Designing a minibinder against a bacterial thioredoxin-dependent peroxiredoxin

Target peroxiredoxin: MLNVGDVAPDFELLNDEGNPVKLSDYRGQQVVLFFYPKADTPGCTKQACGFRDNYPIIEAAGATIFGLSPDKPKDLAKWRTKMGFPYHLLADPDHVVADAYDVWGEKSFMGKQYMGIIRSHFVVGPDGRIADIQYNVKPEDSVSRALDFINRD

Starting binder, 89 residues: DEEEELEEDEEEFKKLLEKVEHKEDEEEIRKHLKGFFKKLQKKVIKIKDYEKYIKKLLKMLKKALKEVKISNPKLIDVILDLFIEYILN

Predicted structure:
Amino acid sequence: MLNVGDVAPDFELLNDEGNPVKLSDYRGQQVVLFFYPKADTPGCTKQACGFRDNYPIIEAAGATIFGLSPDKPKDLAKWRTKMGFPYHLLADPDHVVADAYDVWGEKSFMGKQYMGIIRSHFVVGPDGRIADIQYNVKPEDSVSRALDFINRD
Amino acid sequence: DEEEELEEDEEEFKKLLEKVEHKEDEEEIRKHLKGFFKKLQKKVIKIKDYEKYIKKLLKMLKKALKEVKISNPKLIDVILDLFIEYILN
Repeated sequence: MLNVGDVAPDFELLNDEGNPVKLSDYRGQQVVLFFYPKADTPGCTKQACGFRDNYPIIEAAGATIFGLSPDKPKDLAKWRTKMGFPYHLLADPDHVVADAYDVWGEKSFMGKQYMGIIRSHFVVGPDGRIADIQYNVKPEDSVSRALDFINRD
Repeated sequence: DEEEELEEDEEEFKKLLEKVEHKEDEEEIRKHLKGFFKKLQKKVIKIKDYEKYIKKLLKMLKKALKEVKISNPKLIDVILDLFIEYILN
């Protein structure tokens, strides 16, 4: 499990447009990373739309935001266009980054065990260290807590 | 309204179950059911209190399974996979 103060695991992932995004390129600003199980599903849509609807607050704080899931870039592009997200989504199809952030885990539904993304968010500070973590967070709570954190002084 | 739509969805699901109740090929079952779960997904996304609505959908699906007397474990497993994939998240 990661802790506040730890160096955030670096990564390079393709975004929804097929362009590489490297976390370490964002030194000097806060980076909000939210992890969600699957594009275009109810909970994930509520989380991503919540960040969209509050995007001016994120911009005013000078923060960057990315959503991460195992979906492929083309599926993320379709979802981003459909929902009008002003930020990019990152594709982690092999859940390598999710593993590094310890958010790929065992889930259960009606006795069926399966592996998936544990909904979460991380705020990475300008120094590249984890400043805030919310594991297994509800969509609405992720949005409100992340926004509250990046606007703290 | 919401109750009318649930009854219509229940009847549609029952008809689909009857088509696939004896099939053992997971991909064939999935092909018959996928469109239905995609339709449900689009409805759930529009619901403000979607968690409560998901519980209603689960009850409806369980009722339909019982009424058609589905005991095929492969079919039940595919239904759970589709619910997880399209609805639960």

The site has two parts. Target Pro37 to Lys46 runs from a loop into a helix, with Pro42 at the junction. Target Phe109, Met110, Lys112 and Tyr114 offer a largely nonpolar patch with a positive charge, which the binder's third and fourth helices meet. All structures and binding outcomes here come from computer prediction, not measurement.

Each mutant is built on the best design so far and compared with it. Residues belong to the binder unless identified as the target's.

Problem: Would Gln41 to Arg with Asp81 to Asn help or hurt the interaction?

Solution: Neither, really, in the prediction, so they are set aside. In helix 2, Arg41 keeps the hydrogen bond to target Asp40's backbone and adds packing against that residue. In helix 4, Asn81 trades a salt bridge to target Lys112 for a hydrogen bond.

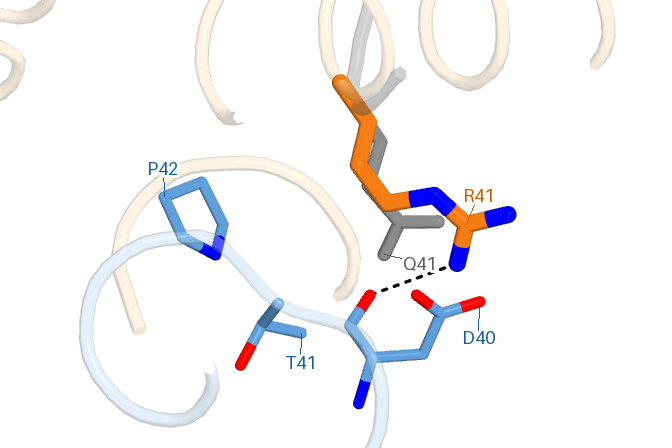
Gln41 to Arg near target Asp40 and Pro42, with the old side chain gray, the new one orange and target residues blue. Here and below, any dashes link polar atoms that lie close in one sampled model; some don't hold up in repeat predictions, and the text doesn't count them.

Problem: Would Leu80 to Phe with Tyr86 to Pro be worth keeping?

Solution: No, predicted binding declines sharply. Leu80 rested against target Phe109, Met110 and Lys112, while Tyr86 grazed target Thr41 and Pro42. The mutant cannot be placed reliably. Proline may disrupt helix 4, or phenylalanine may crowd the patch.

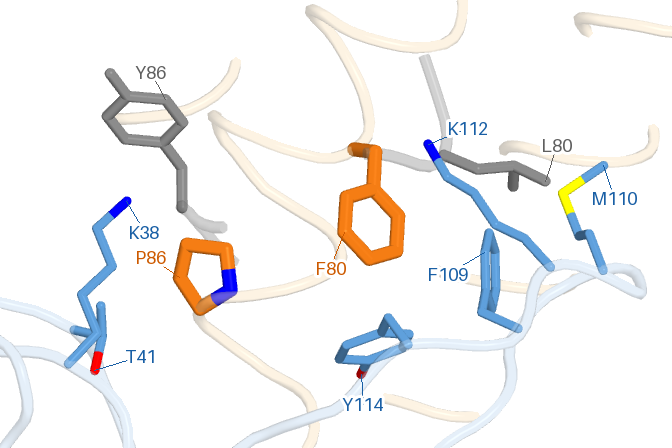
Leu80 to Phe and Tyr86 to Pro, with target Thr41, Phe109, Met110 and Lys112.

Problem: Do Val44 to Tyr, Ile45 to Phe and Ile84 to Val together loosen the binder's hold?

Solution: Yes, the modelled hold is greatly reduced, and the mutant is dropped. Val44 and Ile45 covered target Pro42, and Ile84 met target Phe109 and Tyr114. No dependable arrangement emerges now. Two rings may overcrowd the proline, though shortening residue 84 could also matter.

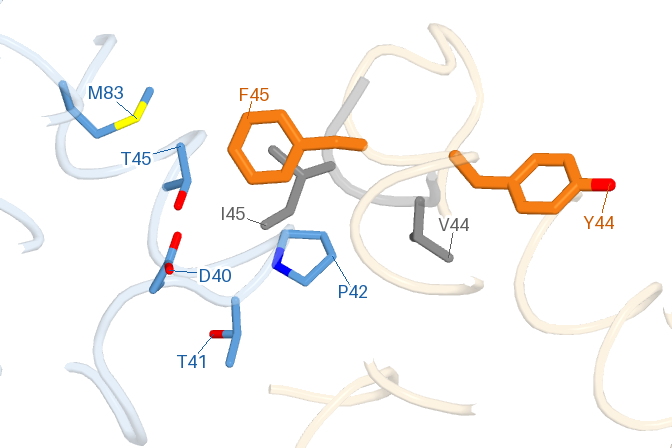
Val44 to Tyr and Ile45 to Phe beside target Asp40, Thr41 and Pro42.

Problem: Is a mutant with Glu85 to Asn and Asn89 to Gln expected to keep, gain or lose binding?

Solution: It is expected to gain, and becomes the best design so far. Residue 85, in helix 4, gives up its salt bridge to target Lys38. Terminal residue 89 keeps its backbone hydrogen bonds to target Gly43 and Cys44 and adds others to target Thr41 and Arg119. Target Lys112 gains packing from Ile84 but loses its salt bridge with Asp81. A better anchored terminus may explain the gain, but neither mutation is tested alone.

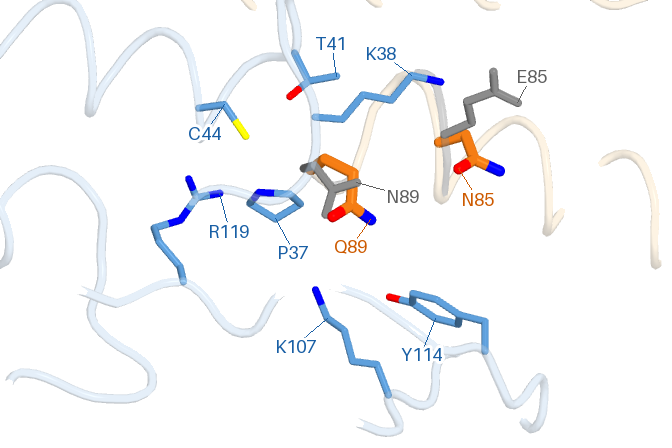
Glu85 to Asn and Asn89 to Gln, with target Lys38, Thr41, Cys44 and Arg119.

Problem: The claim is that Ser71 to Thr makes a better binder. Agree or disagree?

Solution: Disagree; predicted binding is about equal, and serine stays. Neither residue makes lasting contact with the target from this loop.

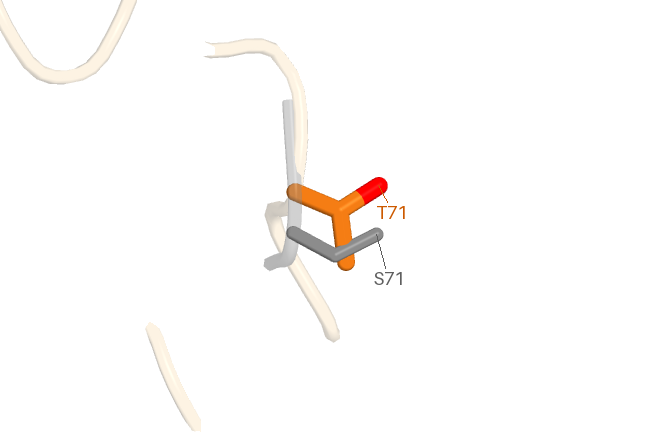
Ser71 to Thr, with no target residue near enough to draw.

Problem: Would Leu80 to Lys help or hurt?

Solution: Neither, as modelled, so leucine remains. Lysine still lies against target Phe109, Met110 and Lys112, presumably using its hydrocarbon stem. It adds a hydrogen bond to target Met110's backbone, perhaps offset by Leu58 losing contact with that methionine.

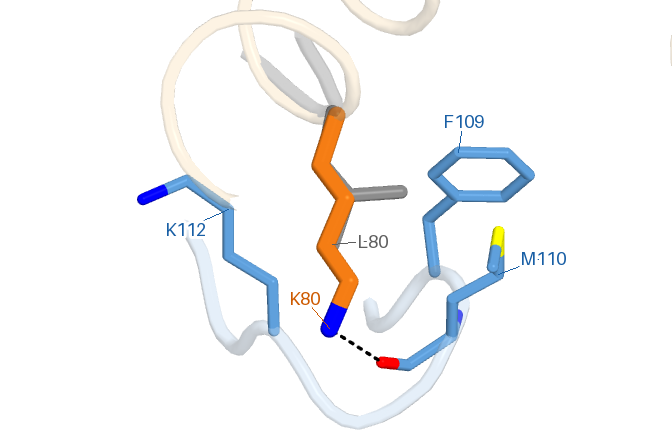
Leu80 to Lys beside target Phe109, Met110 and Lys112.

Problem: If Asp81 to Glu were adopted, would it be worth keeping?

Solution: Not especially; computed binding barely changes, and aspartate stays. Asp81 leans on target Lys112, whereas glutamate only brushes it, suggesting this contact contributes little.

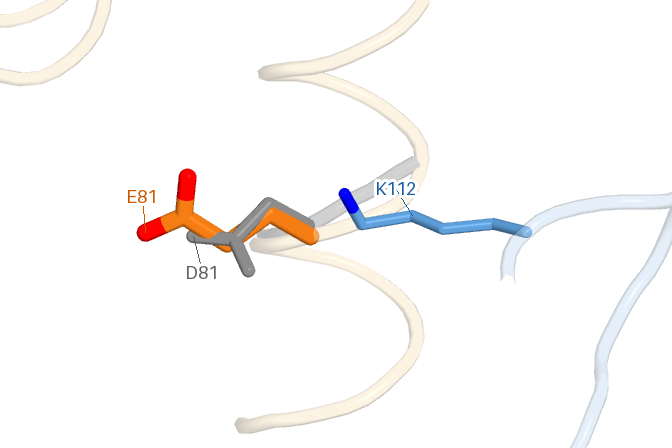
Asp81 to Glu near target Lys112.

Problem: Does combining Asp81 to Arg, Ile87 to Ser and Gln89 to Thr weaken the binder's grip?

Solution: Yes, the predicted grip is far weaker, and all three are discarded. Asp81 contacted target Lys112, Ile87 skimmed target Pro42, and Gln89 anchored the terminus. The mutant's placement is too uncertain to assign contacts. Charge repulsion, lost nonpolar bulk and a disturbed terminus are all possible causes.

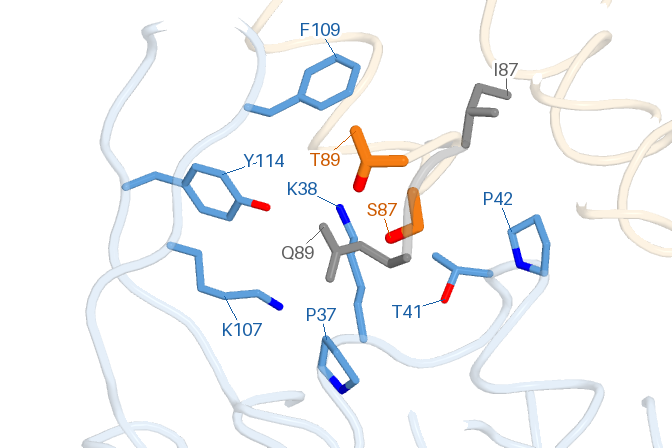
Ile87 to Ser and Gln89 to Thr, overlaid on the earlier design's pose, with target Pro37, Thr41 and Pro42.

Problem: Should Ile84 to Met with Gln89 to Asn keep, gain or lose binding?

Solution: A large loss is predicted, so neither is kept. Yet Met84 still meets target Phe109, Lys112 and Tyr114, and Asn89 retains glutamine's contacts. Elsewhere, Ile45 leaves target Thr41 and Leu80 leaves target Lys112, while Ile47 reaches target Lys46 and Asn85 target Lys38. These shifts do not explain so large a drop.

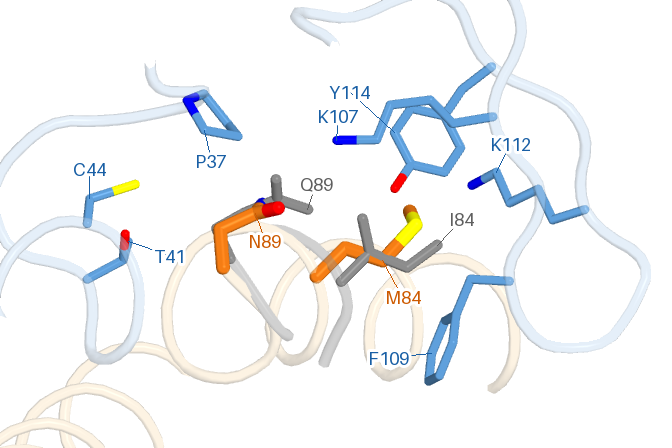
Ile84 to Met and Gln89 to Asn, with target Pro37, Thr41, Phe109 and Tyr114.

Problem: The claim is that Asn85 to Tyr improves the binder. Agree or disagree?

Solution: Disagree; it is predicted to bind worse, and asparagine stays. Asn85 hardly reached the target, whereas tyrosine packs against and hydrogen bonds to target Lys38. Asp81 also regains its salt bridge to target Lys112. The added contacts leave the decline unexplained.

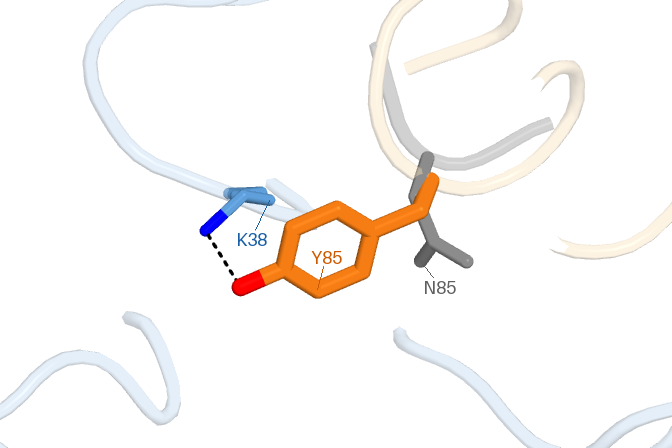
Asn85 to Tyr beside target Lys38.

Problem: Would Leu58 to Ile help or hurt the interaction?

Solution: It helps in the prediction, giving a new best design so far. This helix 3 residue keeps contact with target Phe109 but releases target Met110. Leu61 now also meets target Phe109, and Glu51 forms a salt bridge with target Lys138. Isoleucine branches closer to the backbone, which may seat the helix more favorably.

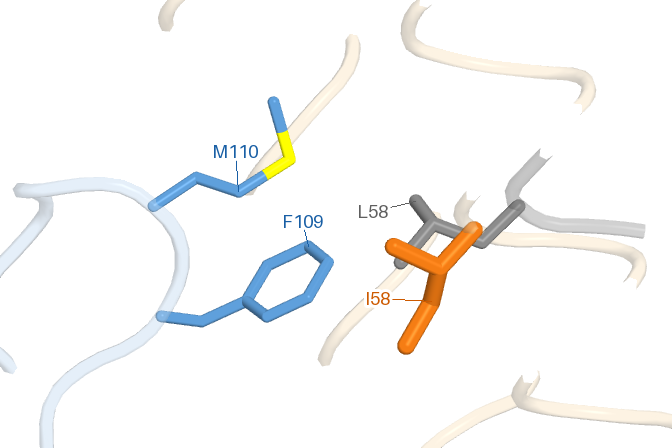
Leu58 to Ile beside target Phe109 and Met110.

Problem: With Ile58 in place, would Leu80 to Lys be worth keeping?

Solution: No, predicted binding declines. Lysine again retains leucine's partners and bonds to target Met110's backbone, but Leu61 loses its new contact with target Phe109. This mutation was neutral beside Leu58, so its cost appears to depend on the surrounding packing.

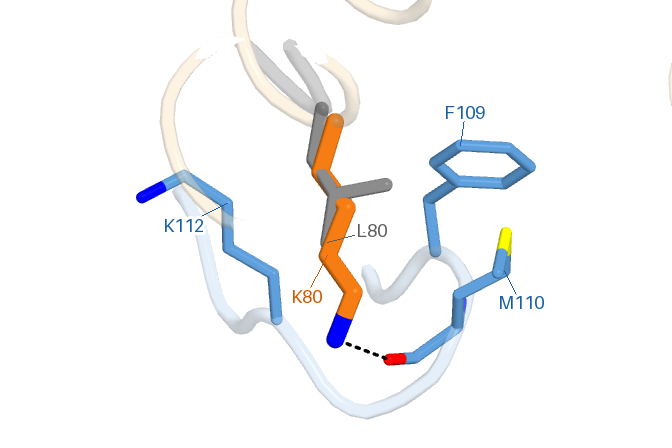
Leu80 to Lys, with target Phe109, Met110 and Lys112.

Problem: Do Gln41 to Ile, Asp77 to Gln and Ile84 to Tyr together reduce the binder's hold?

Solution: Yes, the computed hold is reduced, and none is retained. Residue 41 exchanges its hydrogen bond to target Asp40 for contact with target Pro42. Residue 77, in helix 4, still touches target Lys112 but loses the salt bridge, while Asp81 gains one. Tyr84 swaps target Lys112 for target Lys107. Despite new hydrogen bonds to target Tyr114, Ile45, Tyr50 and Leu80 each lose some packing, suggesting a poorer overall fit.

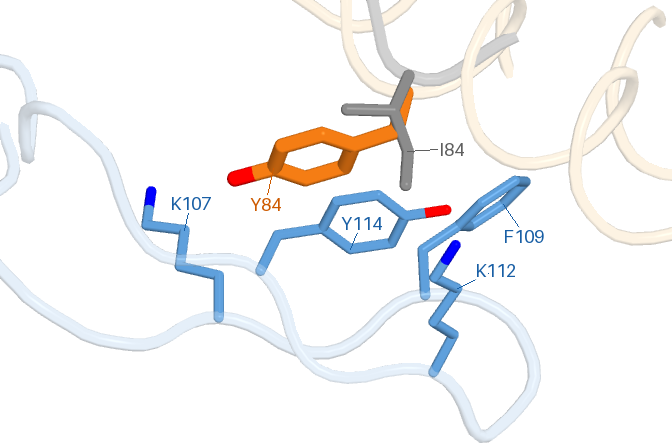
Ile84 to Tyr among target Lys107, Phe109, Lys112 and Tyr114.

Problem: Is a mutant with Lys48 to Tyr, Asp77 to Glu and Gln89 to Glu expected to keep, gain or lose binding?

Solution: It is expected to lose binding, and is set aside. Loop residue 48 keeps its backbone bond to target Lys46, and residue 77 its salt bridge. Glu89 pairs with target Lys107 and hydrogen bonds to target Tyr114, but forfeits the backbone bonds to target Gly43, Cys44 and Arg119. Its charge may draw the terminus out of place. Glu51's salt bridge also disappears.

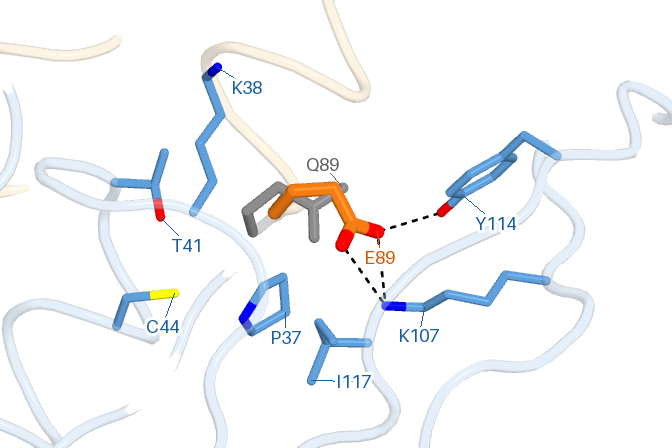
Gln89 to Glu, with target Thr41, Cys44, Lys107 and Tyr114.

Problem: The claim is that Val44 to Ala, Ile47 to Lys and Gln89 to Tyr make a better binder. Agree or disagree?

Solution: Agree; predicted binding improves, and all three are kept. Ala44 still touches target Pro42, as Ile54 now does, while loop residue 47 has no stable target contact before or after. Tyr89 packs against and hydrogen bonds to target Lys107 and Tyr114 while preserving the terminal backbone bonds. That may outweigh its lost packing on target Lys38 and Thr41, Glu51's lost salt bridge and Leu61's departure from target Phe109, though no mutation can be credited alone.

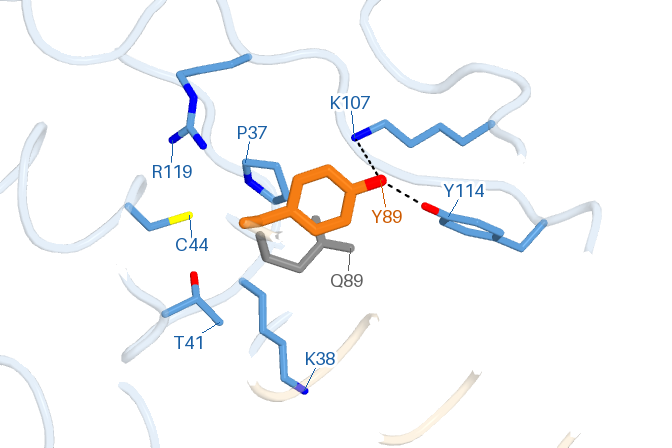
Gln89 to Tyr, with target Pro37, Lys107, Tyr114 and Arg119.

This mutant is the best overall, with a confidently modelled interface and far better predicted binding than the start. It carries Val44 to Ala, Ile47 to Lys, Leu58 to Ile, Glu85 to Asn and Asn89 to Tyr.

Final binder: DEEEELEEDEEEFKKLLEKVEHKEDEEEIRKHLKGFFKKLQKKAIKKKDYEKYIKKLIKMLKKALKEVKISNPKLIDVILDLFINYILY

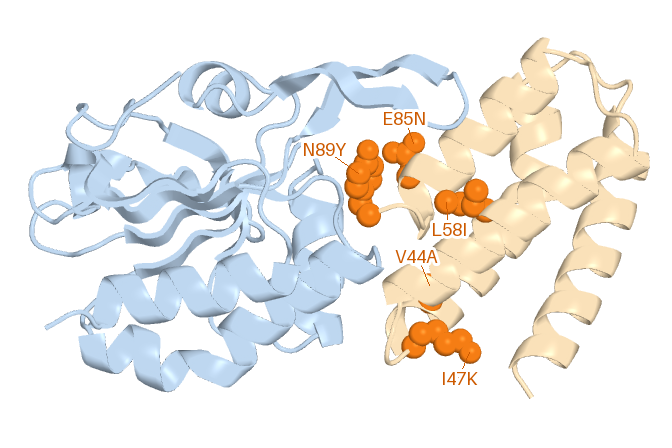
The final complex, with the target pale blue, the binder pale orange and side chains changed from the start as orange spheres.

For this target, the predictions favor two nonpolar clusters and an anchored terminus. Ala44, Ile45, Tyr50 and Ile54 surround target Pro42. Ile58, Leu80, Phe83, Ile84 and Leu88 gather around target Phe109, with isoleucine preferred over leucine at 58. Residue 89 bonds through its backbone to target Thr41, Gly43, Cys44 and Arg119, and a tyrosine there also reaches target Lys107 and Tyr114. Polar support comes from Gln41 at target Asp40 and Asp77 at target Lys112.

The predictions disfavor tyrosine at 85 and, alongside Ile58, lysine at 80. Aromatic rings at 44, 45 and 80, proline in helix 4, replacements for Ile84, and glutamate or threonine at 89 also warrant caution, though they appear only in combined mutants. Extra polar contacts do not reliably improve predicted binding, so they seem best sought where they preserve the packing and the terminal backbone bonds.